Shaping a minibinder against a phosphotransferase EIIB protein

The target is a phosphotransferase system EIIB component type 2/3 domain-containing protein from Erysipelotrichales, possibly just one domain of it. Its site consists mainly of a glycine-rich loop and the helix that follows.

Target sequence: MKKVIVACGNGVATSQTVAFRINRMLEKENITNVRVEAVNLRSLQRELHGALAYIDITNSHMDYGIPTVNGLAFLSGEHKEEAFQELIKIIKNR

Starting minibinder, 78 residues: SMETLRQILELVIQMFEAIQNGDLETARRLFEEILRKIKQYPEEDHDDEEDDRELLELVRRADYLHALLRAKEAAAAQ

Structure prediction before any mutation:
Amino acid sequence: MKKVIVACGNGVATSQTVAFRINRMLEKENITNVRVEAVNLRSLQRELHGALAYIDITNSHMDYGIPTVNGLAFLSGEHKEEAFQELIKIIKNR
Amino acid sequence: SMETLRQILELVIQMFEAIQNGDLETARRLFEEILRKIKQYPEEDHDDEEDDRELLELVRRADYLHALLRAKEAAAAQ
């Protein structure tokens, strides 16, 4: 099981909603070897070890050394498909 | 759907009232139910931008109430 990480400070409902929506989209595409996991910021550095990608729901512009996808697209609906295709490219290139 | 969004809104209101009444256990259970109801949305395959914006607002309200609940739980544990 490969992991993709989304984190938010006090935004548990936000990060869980983003993770849930992306996981459902992955499931509809029959991608079952990847899971998006919502974590708190204190766990982020630890959870990023071995992660394929980071889903950014802030606007931090932090470089974690792995690919980053705009997570806010999955809440707003704006550019949702574009963000998802970017994630798919990351998954398939790894 | 409209019904799921209405159910989430009702739970958010109830959570706020529980916090105001100091009933932190009820507020915690309501937050968990809000999370479960969010997972039901959308049960049908609708990609309606207005519905997504309404869900986003409810998610933001839930996170605000959760932060308030966490603060009150921490104070009660002191």

On the target, the loop residues Gly9, Asn10 and Gly11 lead into a helix that begins with Val12, Ala13 and Thr14, then presents Gln16, Thr17, Phe20, Arg21, Arg24 and Lys28. Leu75 and Lys80 complete the site, which the binder meets with its second and third helices.

All structures and binding effects here are computed, not measured. Each step mutates the reference, meaning the best binder so far, and its mutations carry forward only if the variant improves on it.

Problem 1. Is there any predicted binding benefit from p.Asp63Gly + p.His66Phe?

Solution. None; the pair is a predicted liability. In the binder's third helix, Asp63 hydrogen-bonds to the backbone of target Val12, Ala13 and Thr14 and to the Thr14 side chain, while His66 rests against target Val12. The variant cannot be placed reliably. Glycine lacks the bonding carboxylate, but this step does not separate the two mutations.

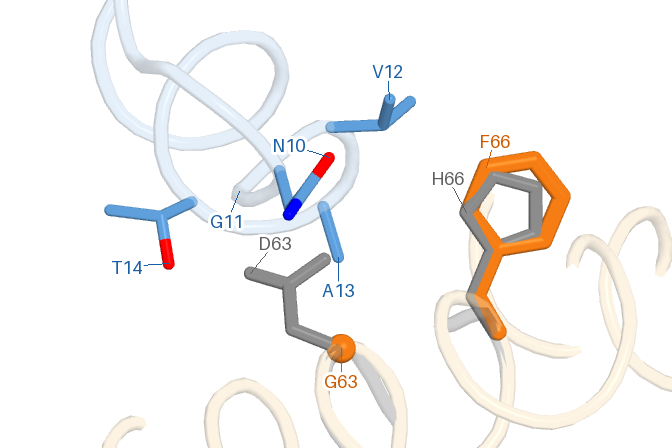
p.Asp63Gly + p.His66Phe overlaid on the reference pose near target Asn10 to Thr14, with old side chains gray, new ones orange and target residues blue. Here and below, any dashes link polar atoms that lie close in one sampled model; the text counts only contacts that most of the models share.

Problem 2. Does p.Phe31Pro raise predicted binding?

Solution. It doesn't; it lowers it. Phe31, in the binder's second helix, covers target Val12 and Ala13, and with proline no dependable arrangement emerges. Proline probably both removes that cover and strains the helix.

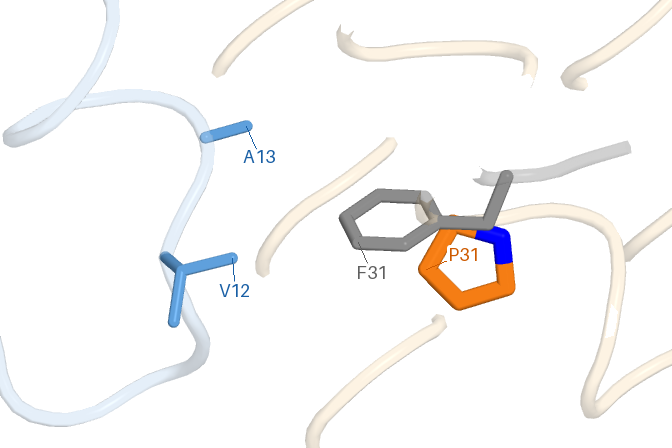
p.Phe31Pro beside target Val12 and Ala13.

Problem 3. Does p.Phe31Leu + p.Asp45Met leave binding unchanged?

Solution. No, predicted binding goes down, and the binder's placement becomes uncertain. Leucine may cover target Val12 and Ala13 less well than the aromatic ring. Binder Asp45 lies in a loop with no steady target contact here, but its replacement could also contribute.

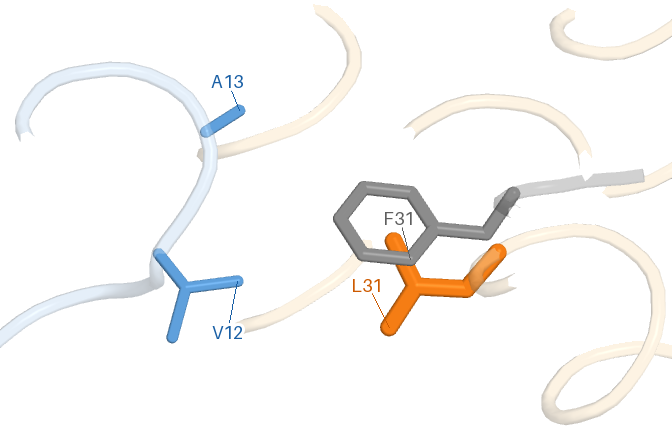
p.Phe31Leu beside target Val12 and Ala13.

Problem 4. Does binding gain anything from p.Asp63Thr?

Solution. Nothing; it is expected to suffer. The hydrogen bonds to target Val12, Ala13 and Thr14 give way to an unsettled complex. The first turn of a helix exposes backbone NH groups that suit a negative carboxylate, and threonine's neutral hydroxyl is probably a poor substitute.

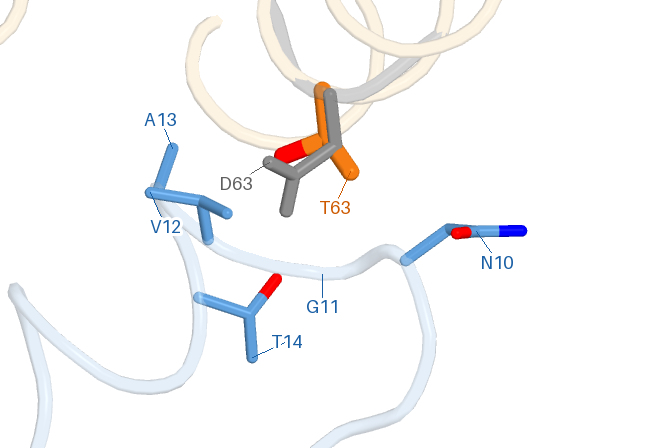
p.Asp63Thr overlaid on the reference pose near target Asn10 to Thr14.

Problem 5. Does p.Leu35Ser strengthen modelled binding?

Solution. It doesn't; it weakens it. Leu35, in the binder's second helix, lies against target Ala13, whereas the serine variant finds no clear position. A small polar side chain likely leaves that nonpolar patch poorly covered.

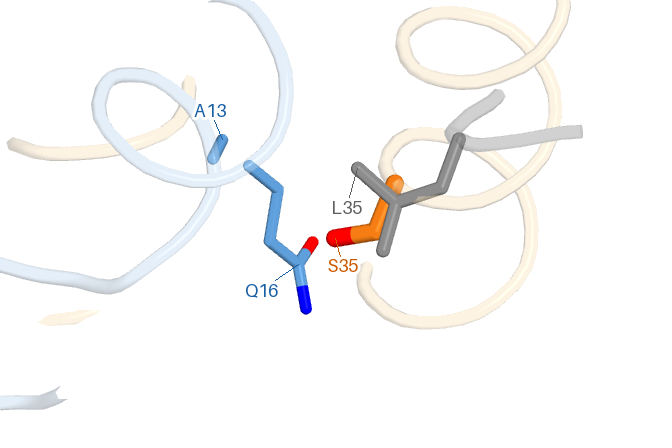
p.Leu35Ser beside target Ala13 and Gln16.

Problem 6. Is binding the same after p.Pro42Glu?

Solution. No, predicted binding goes up, and this variant becomes the reference. Pro42, late in the binder's second helix, only grazes target Arg24. Glu42 lies against target Phe20 and Arg21, forms a salt bridge with Arg21, and makes a backbone hydrogen bond to Arg24 as binder Tyr41 loses its own. Both the added packing and the charge pairing may help.

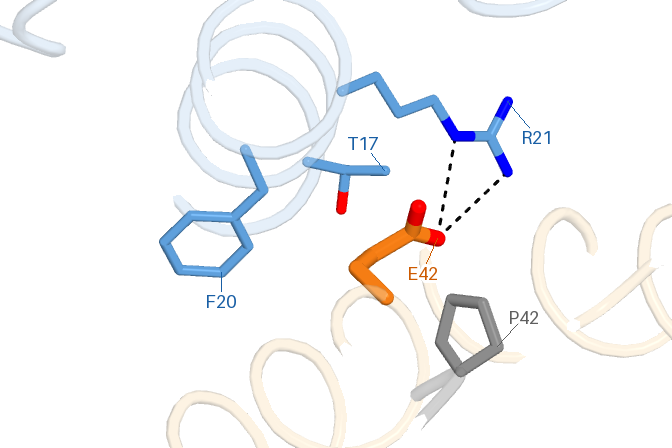
p.Pro42Glu near target Thr17, Phe20 and Arg21, with the old binder overlaid on the new pose.

Problem 7. Is there any binding benefit from p.Leu55Asp?

Solution. None; it is a large predicted liability. Leu55, in the binder's third helix, merely brushes target Arg21, yet the aspartate variant has no reliable fit. So faint a contact does not explain the loss; perhaps leucine supports the binder's own fold.

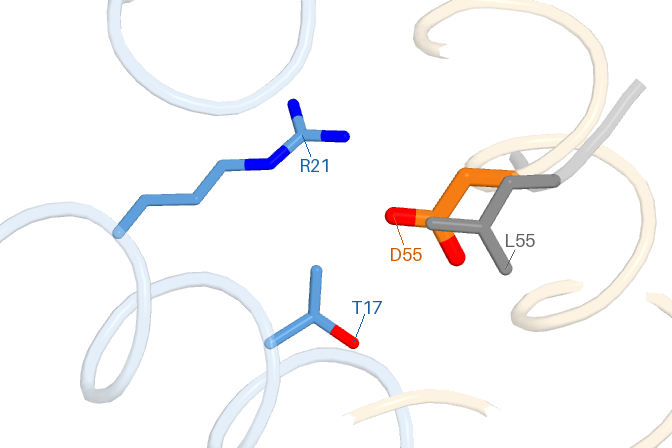
p.Leu55Asp overlaid on the reference pose near target Thr17 and Arg21.

Problem 8. Does p.Leu35Gln + p.Asp63Trp raise computed binding?

Solution. It doesn't; it lowers it sharply. In this reference, binder Leu35 touches target Val12 and Ala13, while binder Asp63 caps the start of the same helix. No trustworthy complex forms with the replacements. Glutamine adds polarity and tryptophan trades a carboxylate for bulk, so either could be responsible.

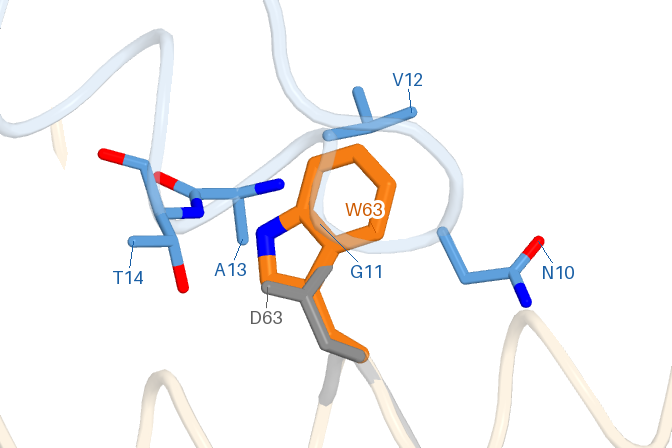
p.Asp63Trp overlaid on the reference pose near target Asn10 to Thr14.

Problem 9. Does p.Leu35Phe leave binding unchanged?

Solution. No, predicted binding falls steeply. Leucine fits against target Val12 and Ala13, but phenylalanine leaves the docking unresolved. Both are hydrophobic, which suggests that size and shape matter here too.

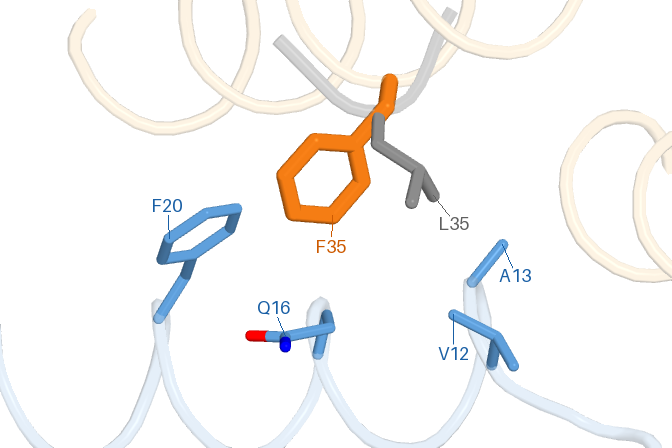
p.Leu35Phe beside target Val12, Ala13, Gln16 and Phe20.

Problem 10. Does p.Lys39Asp bring any binding benefit?

Solution. None; it carries a heavy predicted cost. Lys39, in the binder's second helix, leans on target Phe20, and the aspartate variant cannot be positioned with confidence. Lysine's long hydrocarbon stretch probably suits the ring better than a short, charged side chain does.

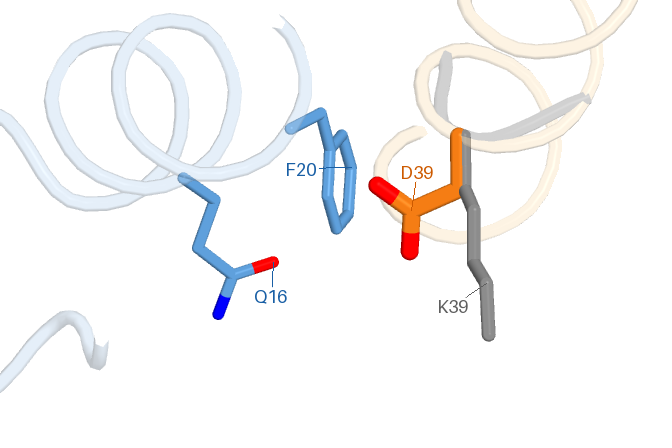
p.Lys39Asp overlaid on the reference pose near target Gln16 and Phe20.

Problem 11. Does p.Val59His improve predicted binding?

Solution. It doesn't; it reduces it greatly. Val59, in the binder's third helix, nestles against target Ala13 and Thr14. With histidine there is no convincing placement, plausibly because the larger, more polar ring crowds this close approach.

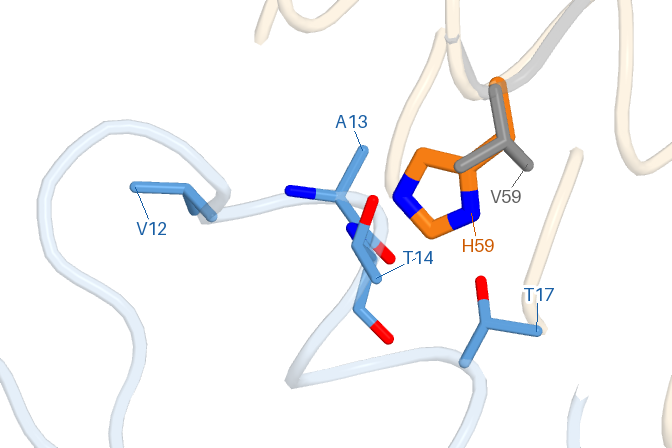
p.Val59His overlaid on the reference pose near target Val12, Ala13, Thr14 and Thr17.

Problem 12. Does binding hold steady with p.Lys39Leu + p.Val59Gly?

Solution. No, modelled binding goes down. Binder Leu39 keeps the contact with target Phe20 and adds Gln16. Binder Leu35 gains packing and a backbone hydrogen bond with target Gln16, and binder Glu43 reaches target Phe20. However, binder Gly59 only skims target Ala13, where valine met both Ala13 and Thr14. That gap, or glycine's flexibility, may outweigh the gains, though neither mutation is tested alone.

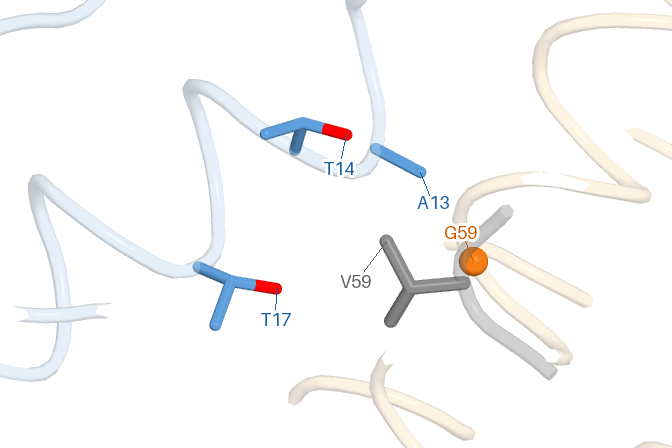
p.Val59Gly beside target Ala13, Thr14 and Thr17.

Problem 13. Is there any binding benefit from p.Asp63Ser?

Solution. None; it is a major predicted liability, and the complex is left ill-defined. Like threonine, serine offers one hydroxyl, which apparently cannot replace the carboxylate's network with target Val12, Ala13 and Thr14.

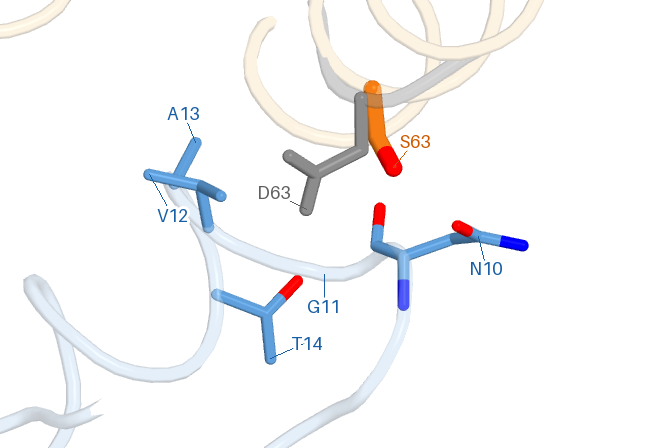
p.Asp63Ser overlaid on the reference pose near target Asn10 to Thr14.

Problem 14. Does p.Glu42Asp + p.His66Tyr raise predicted binding?

Solution. It doesn't; it lowers it. Binder Asp42 keeps the Phe20 contact, Arg21 salt bridge and Arg24 hydrogen bond on the target, but loses the packing against Arg21. Binder Tyr66 touches target Val12 as histidine did, and binder Phe31 picks up target Ala13. The shorter side chain at 42 may be the cost, although tyrosine cannot be ruled out.

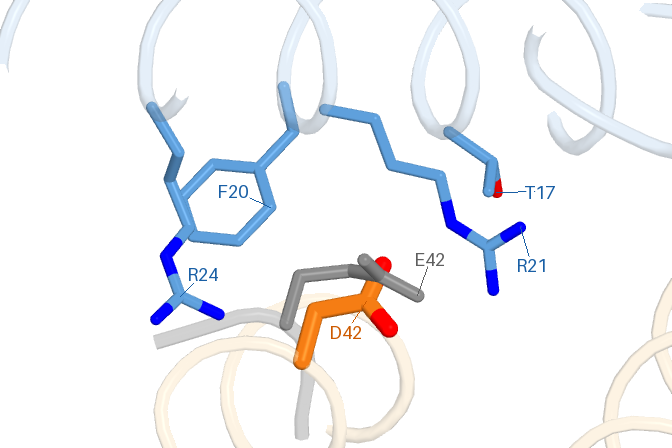
p.Glu42Asp beside target Thr17, Phe20, Arg21 and Arg24.

Problem 15. Does p.Leu30His leave binding unchanged?

Solution. No, computed binding goes up, and His30 joins Glu42 in the reference. Neither side chain at this second-helix position has a steady hold on the target. Elsewhere, binder Ile38 gains contact with target Thr17, and Glu42 loses its backbone hydrogen bond to target Arg24. These shifts do not clearly explain the improvement.

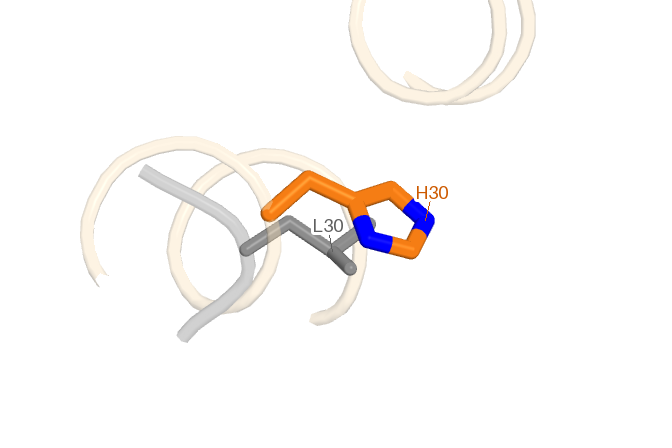
p.Leu30His, with no target residue close enough to draw.

Problem 16. Does binding gain anything from p.Asn21Ala + p.Glu42Val?

Solution. Yes, a large predicted benefit, and both mutations enter the reference. Binder position 21, in the first helix, has no lasting target contact before or after. Binder Val42 gives up the salt bridge but packs against target Phe20, Arg21 and now Arg24. Binder Asp45 gains packing and a salt bridge with target Lys28, and binder Asp52 recovers its starting salt bridge with target Arg21. Valine plausibly suits the ring and the arginines' hydrocarbon stems while other acids pair with the charges, but Ala21 may share the credit.

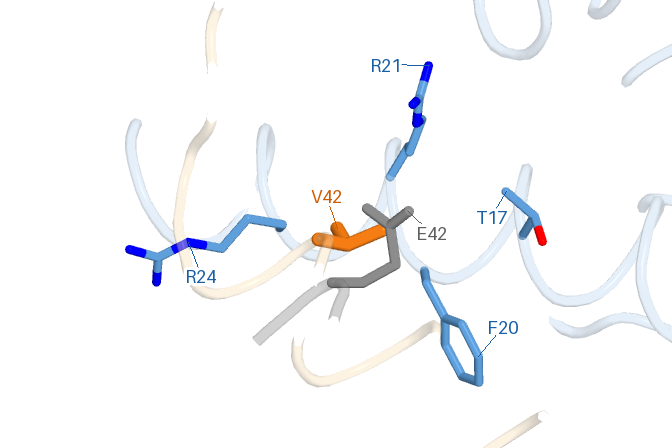
p.Glu42Val beside target Thr17, Phe20, Arg21 and Arg24.

Problem 17. Does p.Glu25Arg raise binding?

Solution. It doesn't; predicted binding is about flat, so the reference stands. This position in the binder's second helix makes no consistent target contact with either residue, which probably explains why reversing its charge matters little.

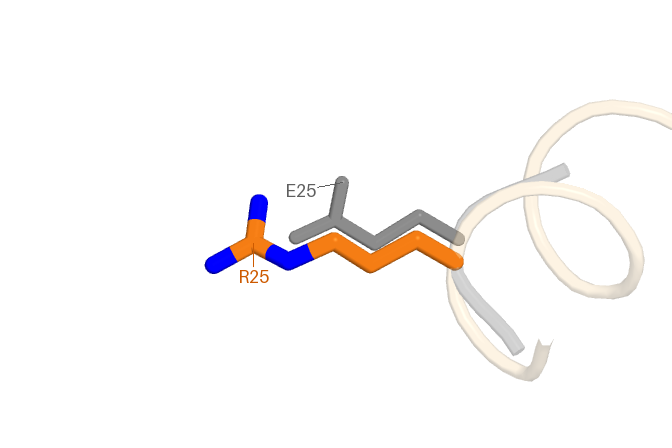
p.Glu25Arg, with no target residue near enough to show.

Problem 18. Is binding the same after p.Leu68Lys?

Solution. Yes, it is predicted to be essentially unchanged, and the mutation is not kept. Neither leucine nor lysine at this third-helix position engages the target steadily, so the interface likely has little to gain or lose.

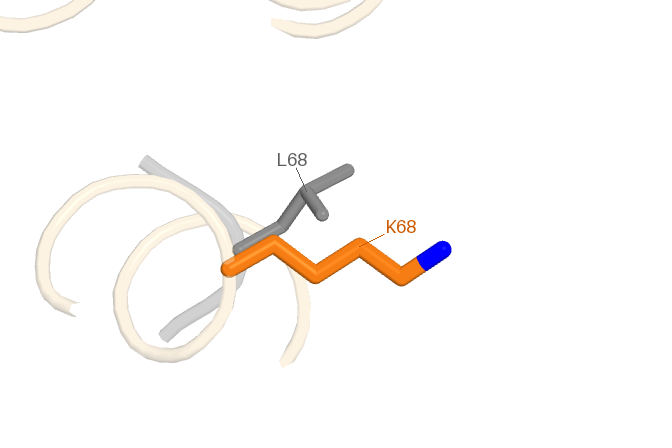
p.Leu68Lys, with no target residue close enough to draw.

The best design is the variant from step 16, carrying p.Asn21Ala + p.Leu30His + p.Pro42Val. It is predicted to bind far better than the starting design, with a confidently modelled interface.

Final sequence: SMETLRQILELVIQMFEAIQAGDLETARRHFEEILRKIKQYVEEDHDDEEDDRELLELVRRADYLHALLRAKEAAAAQ

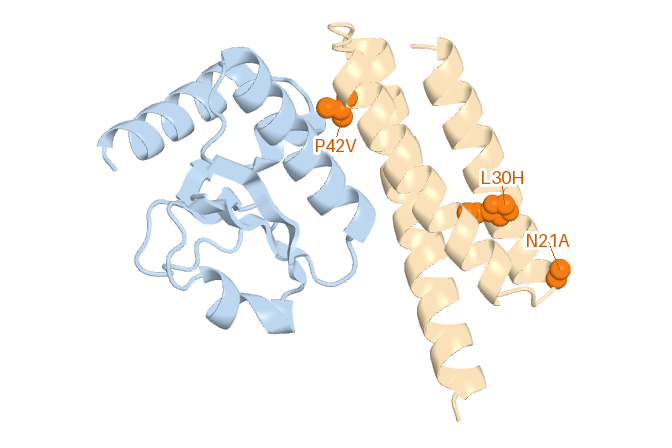
The whole final complex, with the target pale blue, the binder pale orange and the changed side chains Ala21, His30 and Val42 as orange spheres.

What does this target want from a binder? At the start of the target helix, the predictions favor a binder aspartate at 63, hydrogen-bonded to target Val12, Ala13 and Thr14. Around it they favor closely fitted nonpolar side chains: binder Phe31, Leu35 and Val59. Farther along, they favor the long Lys39 against target Phe20 and a side chain at 42 that packs against target Phe20, Arg21 and Arg24, with valine in the best design. Binder acids pair with the target's positive charges, Asp52 with Arg21 and Asp45 with Arg24 and Lys28. Binder Ile38, Leu56 and His66 also line the interface, though none is tested alone.

The predictions disfavor swapping the binder's carboxylate at 63 for a hydroxyl, proline at 31, serine or phenylalanine at 35, histidine and probably glycine at 59, and aspartate at 39 or 55, even beside a positively charged site. Away from the interface, they favor His30 for reasons the contacts leave open, and are indifferent to the positive charges tried at 25 and 68.